Substitutions in a minibinder against TiaS

The target was tRNA(Ile2) 2-agmatinylcytidine synthetase TiaS, from Euryarchaeota, and this sequence may cover just one domain of it: MTIYIALDDTDMPESPGTGRLARELFNLLEKRYPAFAITRHQLYVHPDIPYTSHNSAAVIHLHSFNDADKDRLFEEIASFVKSHAAPGSDPGICMAEHDLVIPSIILFGKEAKSTVLTMEQANTLAFHTATRLIGLDGTRGGIIGALAAVGLAASGSDGRYIQFGNIRSLHGQAEIHELKEAGIISVFSTDGRSVHAGNVHFRKFPQPMRINHNPVLFVSEDRGSWNLERRD

The starting design was an 80-residue minibinder: DKLLDLADKAMKKIKKLVDENDKDEEKLYKDFEKFLKELEKEFKANGGTEEQFKFFSRGLKQLFKDEIEVFKFQKAMNAQ

Modelled complex:
């Protein structure tokens, strides 16, 4: 049903972040494919392990489409990422169908938030499943983050949306009804109660958390209005 | 693979524990810890190492916390 395309750009202090690259790729893909969302997933950073540095991975979400085009799509994504990744980076990409993401890949993603994993572990899991995984340059350490991000996206309960519905059309503030019209399904206060009315302030556009495959905001009250809480 | 099957079993068990024990968080955490101890025995019996289980259990702990949040979210949505 959902197809995940993950990318991780593990060594990019001076270059466009993985999120920006994912948005550029999304804009190209949505012309021909049913791309509908981008999520970002924070991974573990270890200063001595360069392929984990500065890392959030990005996942493009697509509705299912004709199977005959999936290998060509993967090749197009690989070509795009290879030509647009920063020199010296270790980019990796992963493409998987949700129904074929096995529990071990989901757990690989959950582990990757708090520990260093290996390319051998990533390659072994991809080999045992119908998961397309490739390292495109450098040491190819980005395959760890790309597979982890597929697992995290498939879990439905990690990361935040940087693309979904019309969230990017909202700037600096919005009323609750406008947030819901943009595609956010629920807004909760920090004490766990539903928020049904009022104005929410945020920087740039709202980036909802992903909970059970849904975009959700958490807010705190400030002087008669609401501020968006960042919860990673 | 026997270890891959254990991952599936563990995820299903965690969801069941959360769904059945939302009223008593202390009991829920106690039951989860008991499950992890039993799972470690089975993991090692199927060729898993202690170090492999250390990482596996970290992933399961994160999943457990996430399932609690999912359950709370679903309850809040259904209360509407």
């Amino acid at each position: 049903m959902t197809i995940y395309i993950a990318l991780d750009d593990t060594d990019m202090p001076e270059s466009p972040g993985t999120g920006r690259l994912a948005r550029e790729l999304f804009n190209l893909l949505e012309k021909r494919y049913p791309a509908f969302a981008i999520t970002r997933h924070q991974l573990y950073v270890h200063p001595d392990i360069p392929y984990t540095s500065h890392n959030s991975a990005a996942v493009i979400h697509l509705h299912s489409f004709n199977d005959a085009d999936k290998d060509r799509l993967f090749e197009e994504i690989a070509s795009f990422v290879k030509s647009h990744a920063a020199p010296g980076s270790d980019p990796g990409i992963c493409m998987a169908e949700h129904d074929l993401v096995i529990p071990s890949i989901i757990l690989f993603g959950k582990e990757a938030k708090s520990t260093v994993l290996t390319m051998e572990q990533a390659n072994t899991l991809a080999f045992h499943t119908a998961t397309r995984l490739i390292g495109l340059d450098g040491t190819r350490g980005g395959i760890i983050g790309a597979l982890a991000a597929v697992g995290l996206a498939a879990s439905g309960s990690d990361g935040r949306y940087i693309q979904f519905g019309n969230i990017r059309s909202l700037h600096g503030q919005a009323e609750i009804h406008e947030l819901k019209e943009a595609g956010i399904i629920s807004v909760f206060s920090t004490d766990g109660r539903s928020v049904h009315a009022g104005n929410v302030h945020f920087r740039k556009f709202p980036q909802p958390m992903r909970i059970n495959h849904n975009p959700v905001l958490f807010v705190s009250e400030d002087r008669g209005s609401w501020n968006l809480e960042r919860r990673d | 693979d026997k270890l891959l099957d254990l991952a599936d079993k563990a995820m299903k068990k965690i969801k069941k524990l959360v769904d059945e024990n939302d009223k008593d968080e202390e009991k829920l955490y106690k039951d989860f810890e008991k499950f992890l101890k039993e799972l470690e025995k089975e993991f090692k019996a199927n060729g898993g190492t202690e170090e492999q289980f250390k990482f596996f259990s970290r992933g399961l702990k994160q999943l457990f916390k996430d399932e609690i949040e999912v359950f709370k979210f679903q309850k809040a949505m259904n209360a509407q």

The site on the target had two main parts. One was a largely helical stretch from Ile102 to Thr115, including Pro103, Ser104, Leu107 and Lys110. The other was a patch of strands and loops around Phe188, Ile211, Asn212 and Val216. The binder laid its first helix against the Pro103 end of the helical stretch, while its third helix ran past Leu107 and Lys110 and on to the strands.

None of these binders was made or tested, so every structure and every effect on binding is a prediction. Each candidate carried one substitution and was compared with the running best, initially the starting design.

1. Gln62Leu, in the binder's third helix, underperformed in silico. Leucine rested against the target's Lys110, as glutamine had, but elsewhere the binder's Met11 lost touch with the target's Leu107. A polar amide may suit the surroundings of a lysine better than a purely hydrocarbon side chain does, although the contacts offered no firm explanation. Gln62 was kept.

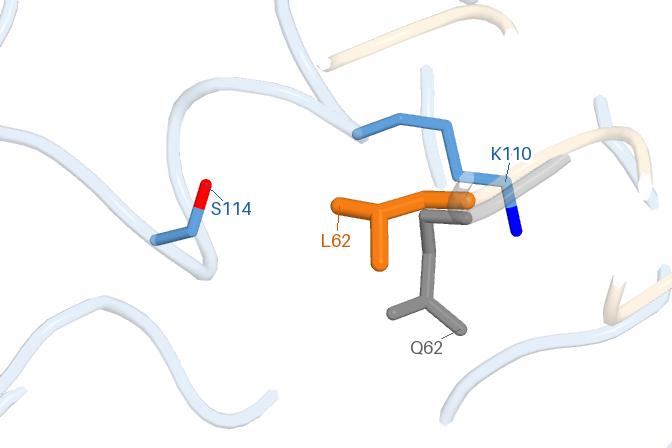
Gln62Leu near the target's Lys110 and Ser114, with the old side chain in gray, the new one in orange and target residues in blue. Here and below, any dashes link polar atoms that lie close in one sampled model; a bond that most other predictions lack is treated as absent in the text.

2. With Leu4Asn, in the first helix, the modelled interaction got much stronger. Leucine had only packed against the target's Ile102. Asparagine kept that contact, reached Ser104 as well, and hydrogen-bonded to both the serine's backbone and its side chain. Backbone groups near the start of a helix often lack partners, so a short amide satisfying one is a plausible source of the gain.

The rest of the interface shifted too. The binder's Gln62 reached the target's Lys113 and its Phe73 reached Asn214, while Ala7 drew away from Ser104, and Met11 and Leu63 from Leu107. This candidate became the running best.

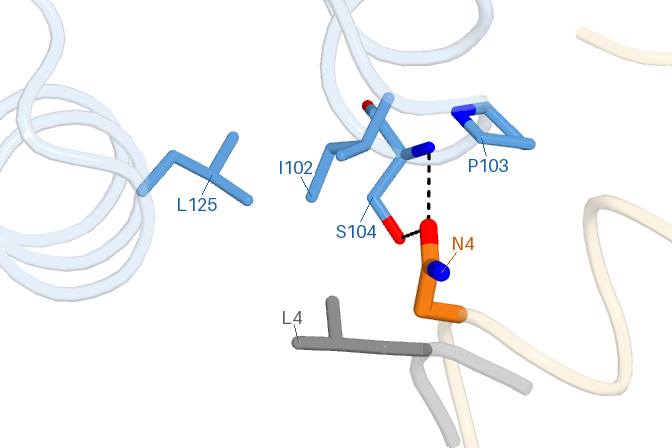
Leu4Asn beside the target's Ile102, Pro103, Ser104 and Leu125.

3. Lys23Asp, in a binder loop, left computed binding about where it was. Neither residue made a steady contact with the target, which probably explains why even a reversal of charge mattered so little. The substitution was not carried forward.

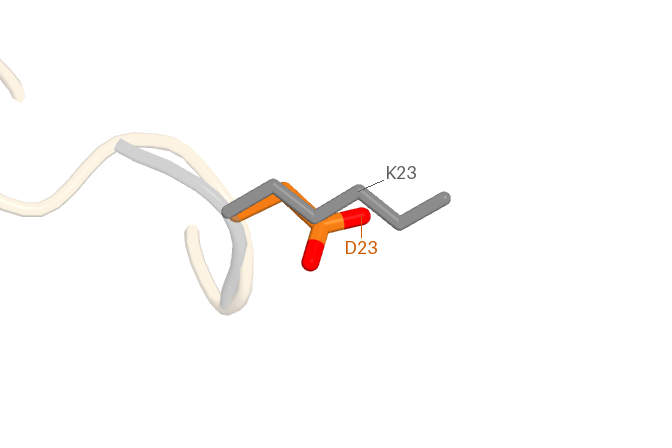
Lys23Asp, with no target residue near enough to be drawn.

4. Asn4Lys was predicted to destabilize the complex severely. Lysine still touched the target's Ile102, but the packing and hydrogen bonds at Ser104 were gone, as was the contact between the binder's Phe73 and the target's Asn214. A long chain ending in a charged amine seems a poor stand-in for a compact amide that can both donate and accept hydrogen bonds. Asn4 stayed.

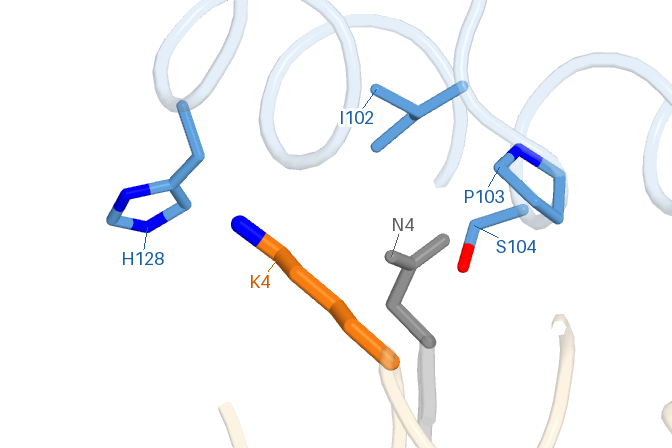
Asn4Lys with the target's Ile102, Pro103, Ser104 and His128.

5. Glu69Asp, in the third helix, made no appreciable difference in silico. Glutamate had formed a salt bridge with the target's Arg231, whereas aspartate, one carbon shorter, lost the bridge and only grazed Ile211. The ion pair therefore seemed to contribute little, as is common where water can solvate both partners. The running best retained Glu69.

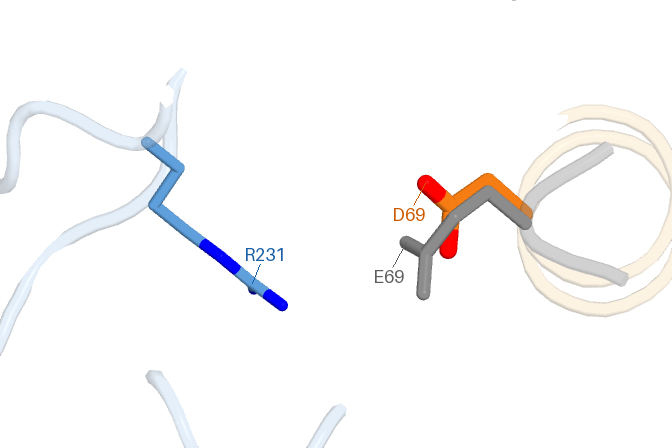
Glu69Asp and the target's Arg231.

6. Computed binding went down with Ala76Ile, near the end of the third helix. Alanine had sat against the target's Phe188, and isoleucine touched both Phe188 and Gly192, while the binder's Phe73 lost its contact with the target's Asn214. Isoleucine branches at its beta carbon, right next to the backbone, which may be awkward in a helix held against an aromatic ring. Despite its extra contact, it was dropped.

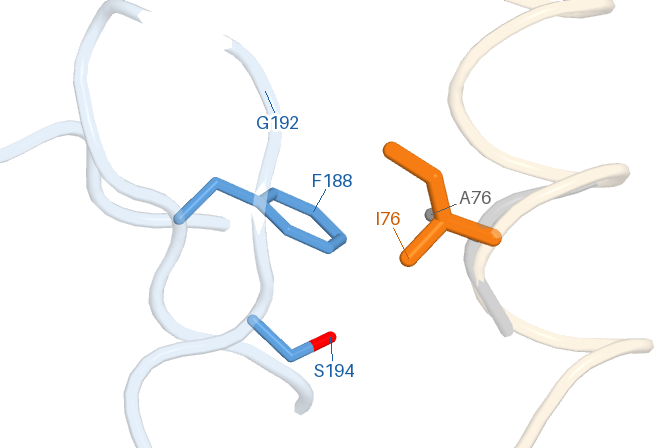
Ala76Ile facing the target's Phe188, Gly192 and Ser194.

7. Glu69Met performed about as well in silico as the running best. Methionine gave up the salt bridge to the target's Arg231 and leaned on Ile211. The contact from the binder's Phe73 to the target's Asn214 disappeared again, suggesting that this loss alone need not be costly. Position 69 had now tolerated both a shorter acid and a hydrophobic chain, but neither displaced glutamate.

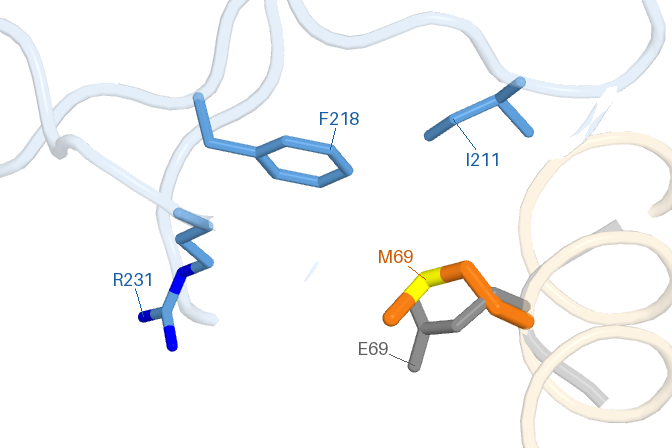
Glu69Met among the target's Ile211, Phe218 and Arg231.

8. Asn4Arg was expected to reduce affinity sharply. Arginine packed against the target's Ile102 and stretched to His128, but made none of asparagine's contacts with Ser104. The binder's Met11 and Leu63 regained the target's Leu107, while Ala7 lost Pro103, Gln62 lost Lys113 and Phe73 lost Asn214. As with lysine, the likely trouble was a long, charged side chain missing the nearby serine, and the recovered hydrophobic contacts did not compensate. The running best was unchanged.

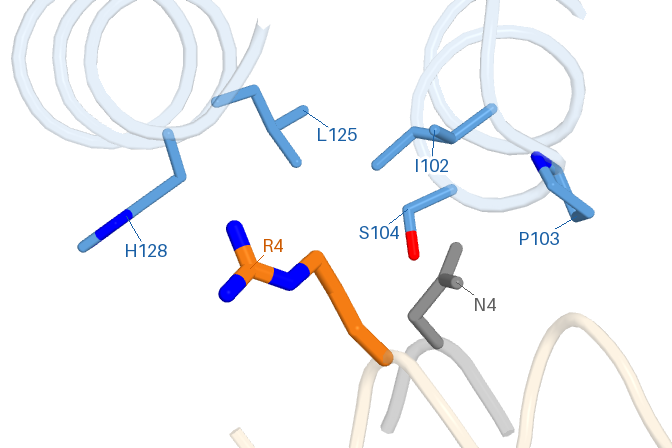
Asn4Arg alongside the target's Ile102, Pro103, Ser104, Leu125 and His128.

9. Asp66Glu, in the third helix, underperformed badly in silico. Aspartate had formed a salt bridge with the target's Lys110, and with glutamate the binder could no longer be placed on the target with confidence. Since the charge was the same, the position may depend on aspartate's exact reach, though there were no reliable new contacts to confirm it. Asp66 was kept.

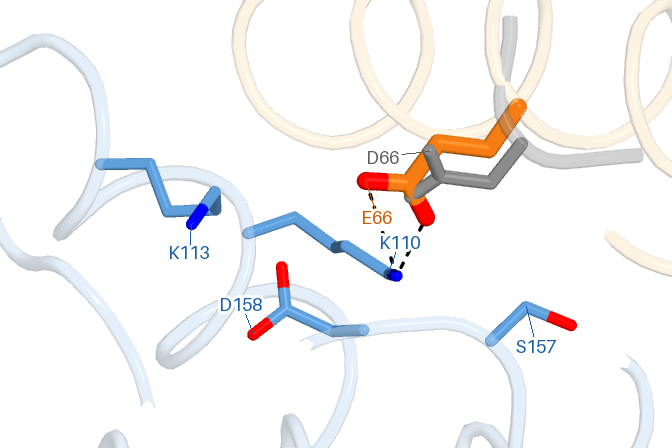
Asp66Glu with the target's Lys110, Lys113, Ser157 and Asp158.

10. For Ala7Glu, in the first helix, the modelled interaction got far weaker. Alanine's methyl group had nestled against the target's Pro103, but the glutamate candidate had no dependable binding arrangement. A larger, charged side chain would probably be hard to fit where the helix approaches the proline ring so closely. It was not adopted.

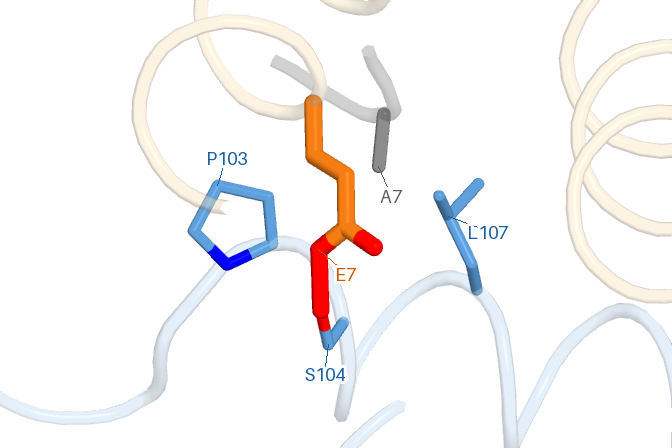
Ala7Glu next to the target's Pro103, Ser104 and Leu107.

11. Ala76Glu was predicted to leave the stability of the complex essentially unchanged. Glutamate preserved alanine's contact with the target's Phe188 and extended to Ser194, hydrogen-bonding to its backbone and side chain. The cost of stripping water from a carboxylate may have offset those bonds. Position 76 could evidently hold a larger residue, so size alone was unlikely to explain the isoleucine result. Alanine remained in the running best.

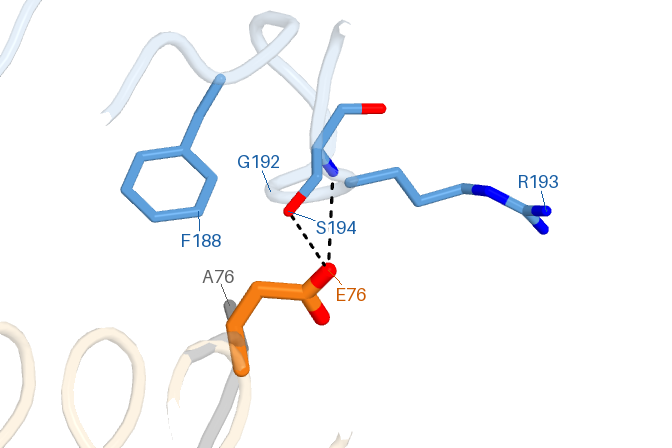
Ala76Glu near the target's Phe188, Gly192, Arg193 and Ser194.

12. Computed binding fell steeply with Asp66Ile. Isoleucine cannot form aspartate's salt bridge with the target's Lys110, and no trustworthy model of the complex emerged. Taken with the glutamate result, this suggested that the position needs a negative charge and a short side chain together. Asp66 stayed in place.

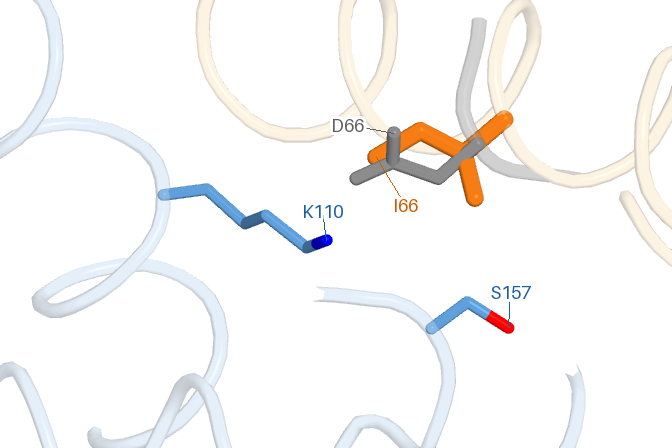
Asp66Ile beside the target's Lys110 and Ser157.

13. Ala76Val was expected to reduce affinity. Valine touched the target's Phe188 just as alanine had, so the contacts did not account for the decline. However, valine and isoleucine are both beta-branched and less favorable in helices than alanine or glutamate, a distinction that fits all the results at this position. The substitution was set aside.

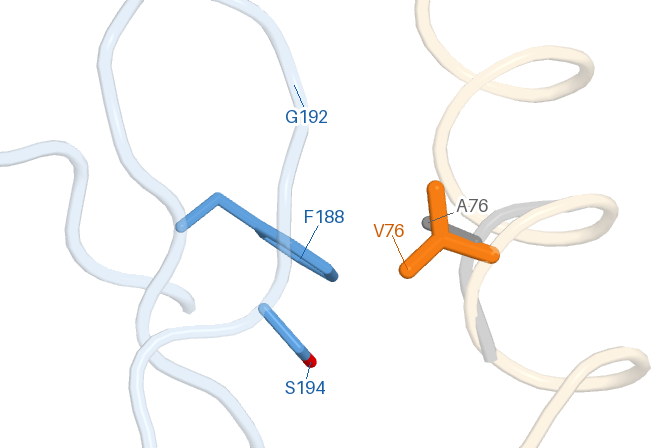
Ala76Val opposite the target's Phe188, Gly192 and Ser194.

14. Asn4Asp made the modelled interaction much weaker. Aspartate has nearly the shape of asparagine, and it kept both the contact with the target's Ile102 and the hydrogen bonds to the backbone and side chain of Ser104, losing only the packing against that serine. Hydrogen bonds alone were apparently not enough. A charged group is costlier to bury than a neutral amide, which may also have counted against lysine and arginine here. Asn4 was retained.

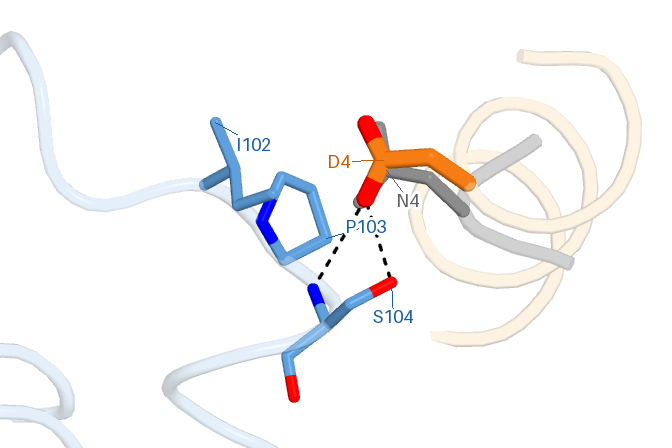
Asn4Asp with the target's Ile102, Pro103 and Ser104.

15. Ala7Asn was predicted to destabilize the complex greatly. In place of alanine's close fit against the target's Pro103, there was no convincing bound structure at all. Asparagine is neutral, so charge could not be the common problem with it and glutamate. More likely, both were too large or too polar for this spot, and the running best kept Ala7.

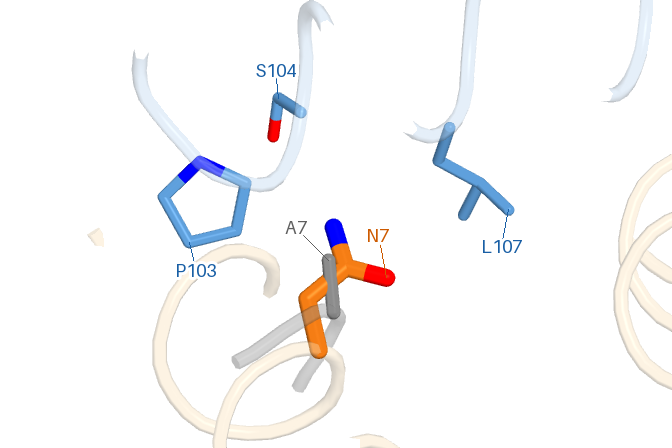
Ala7Asn laid onto the earlier design's pose, near the target's Pro103, Ser104 and Leu107.

16. Leu3His, at the start of the first helix, outperformed the running best in silico. Leucine had only brushed the target's Ser104, whereas histidine packed against it and formed a hydrogen bond. The imidazole ring offers a flat surface and polar nitrogens, which probably suit a serine better than leucine's methyl groups do. The substitution was carried forward alongside Asn4.

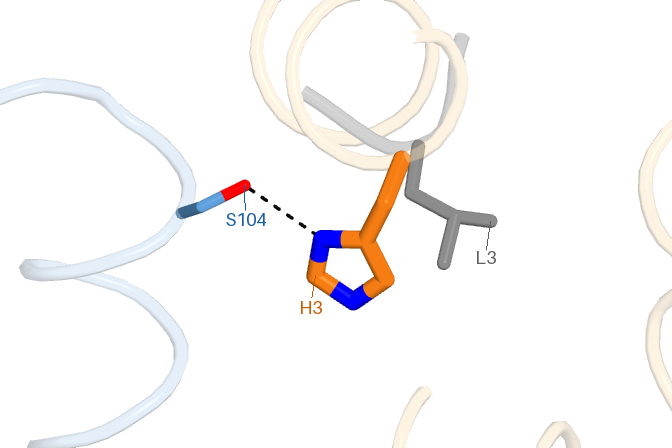
Leu3His and the target's Ser104.

The best design overall combined Leu3His and Leu4Asn. It far outperformed the starting design in silico, and its interface was predicted with confidence: DKHNDLADKAMKKIKKLVDENDKDEEKLYKDFEKFLKELEKEFKANGGTEEQFKFFSRGLKQLFKDEIEVFKFQKAMNAQ

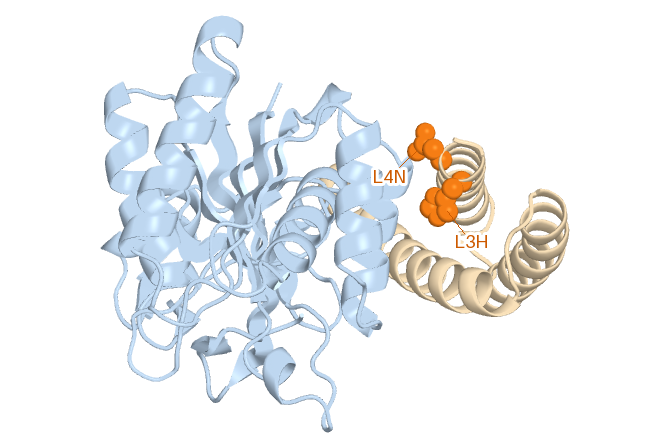
The whole final complex, with the target in pale blue, the binder in pale orange and the side chains that differ from the start as orange spheres.

For this target, the predictions favored polar partners for Ser104: histidine at binder position 3 and a short, neutral amide at position 4. Leucine did less well at both, and lysine, arginine and aspartate all did much worse than Asn4. They also favored a very small side chain at position 7, against the target's Pro103, and aspartate at position 66, paired with Lys110. Both replacements tried at each of these two positions, even the conservative Asp66Glu, left the binding arrangement uncertain.

Other parts of the modelled interface were never varied, so their preferences remain unknown. The binder's Asp8 and Met11 lay against the target's Pro103, Phe56 and Leu60 covered Leu107, and Phe55 and Arg58 met Thr115. Val70 touched Asn212, Phe73 spanned the patch around Phe188, Ile211 and Val216, and Gln80 reached Ser194 and His196.

Elsewhere, the predictions preferred glutamine to leucine at binder position 62, and alanine or glutamate to beta-branched residues at position 76, while positions 23 and 69 tolerated the changes tried. Above all, they favored avoiding charge at position 4, larger polar side chains at position 7, and any change to the length or charge of Asp66.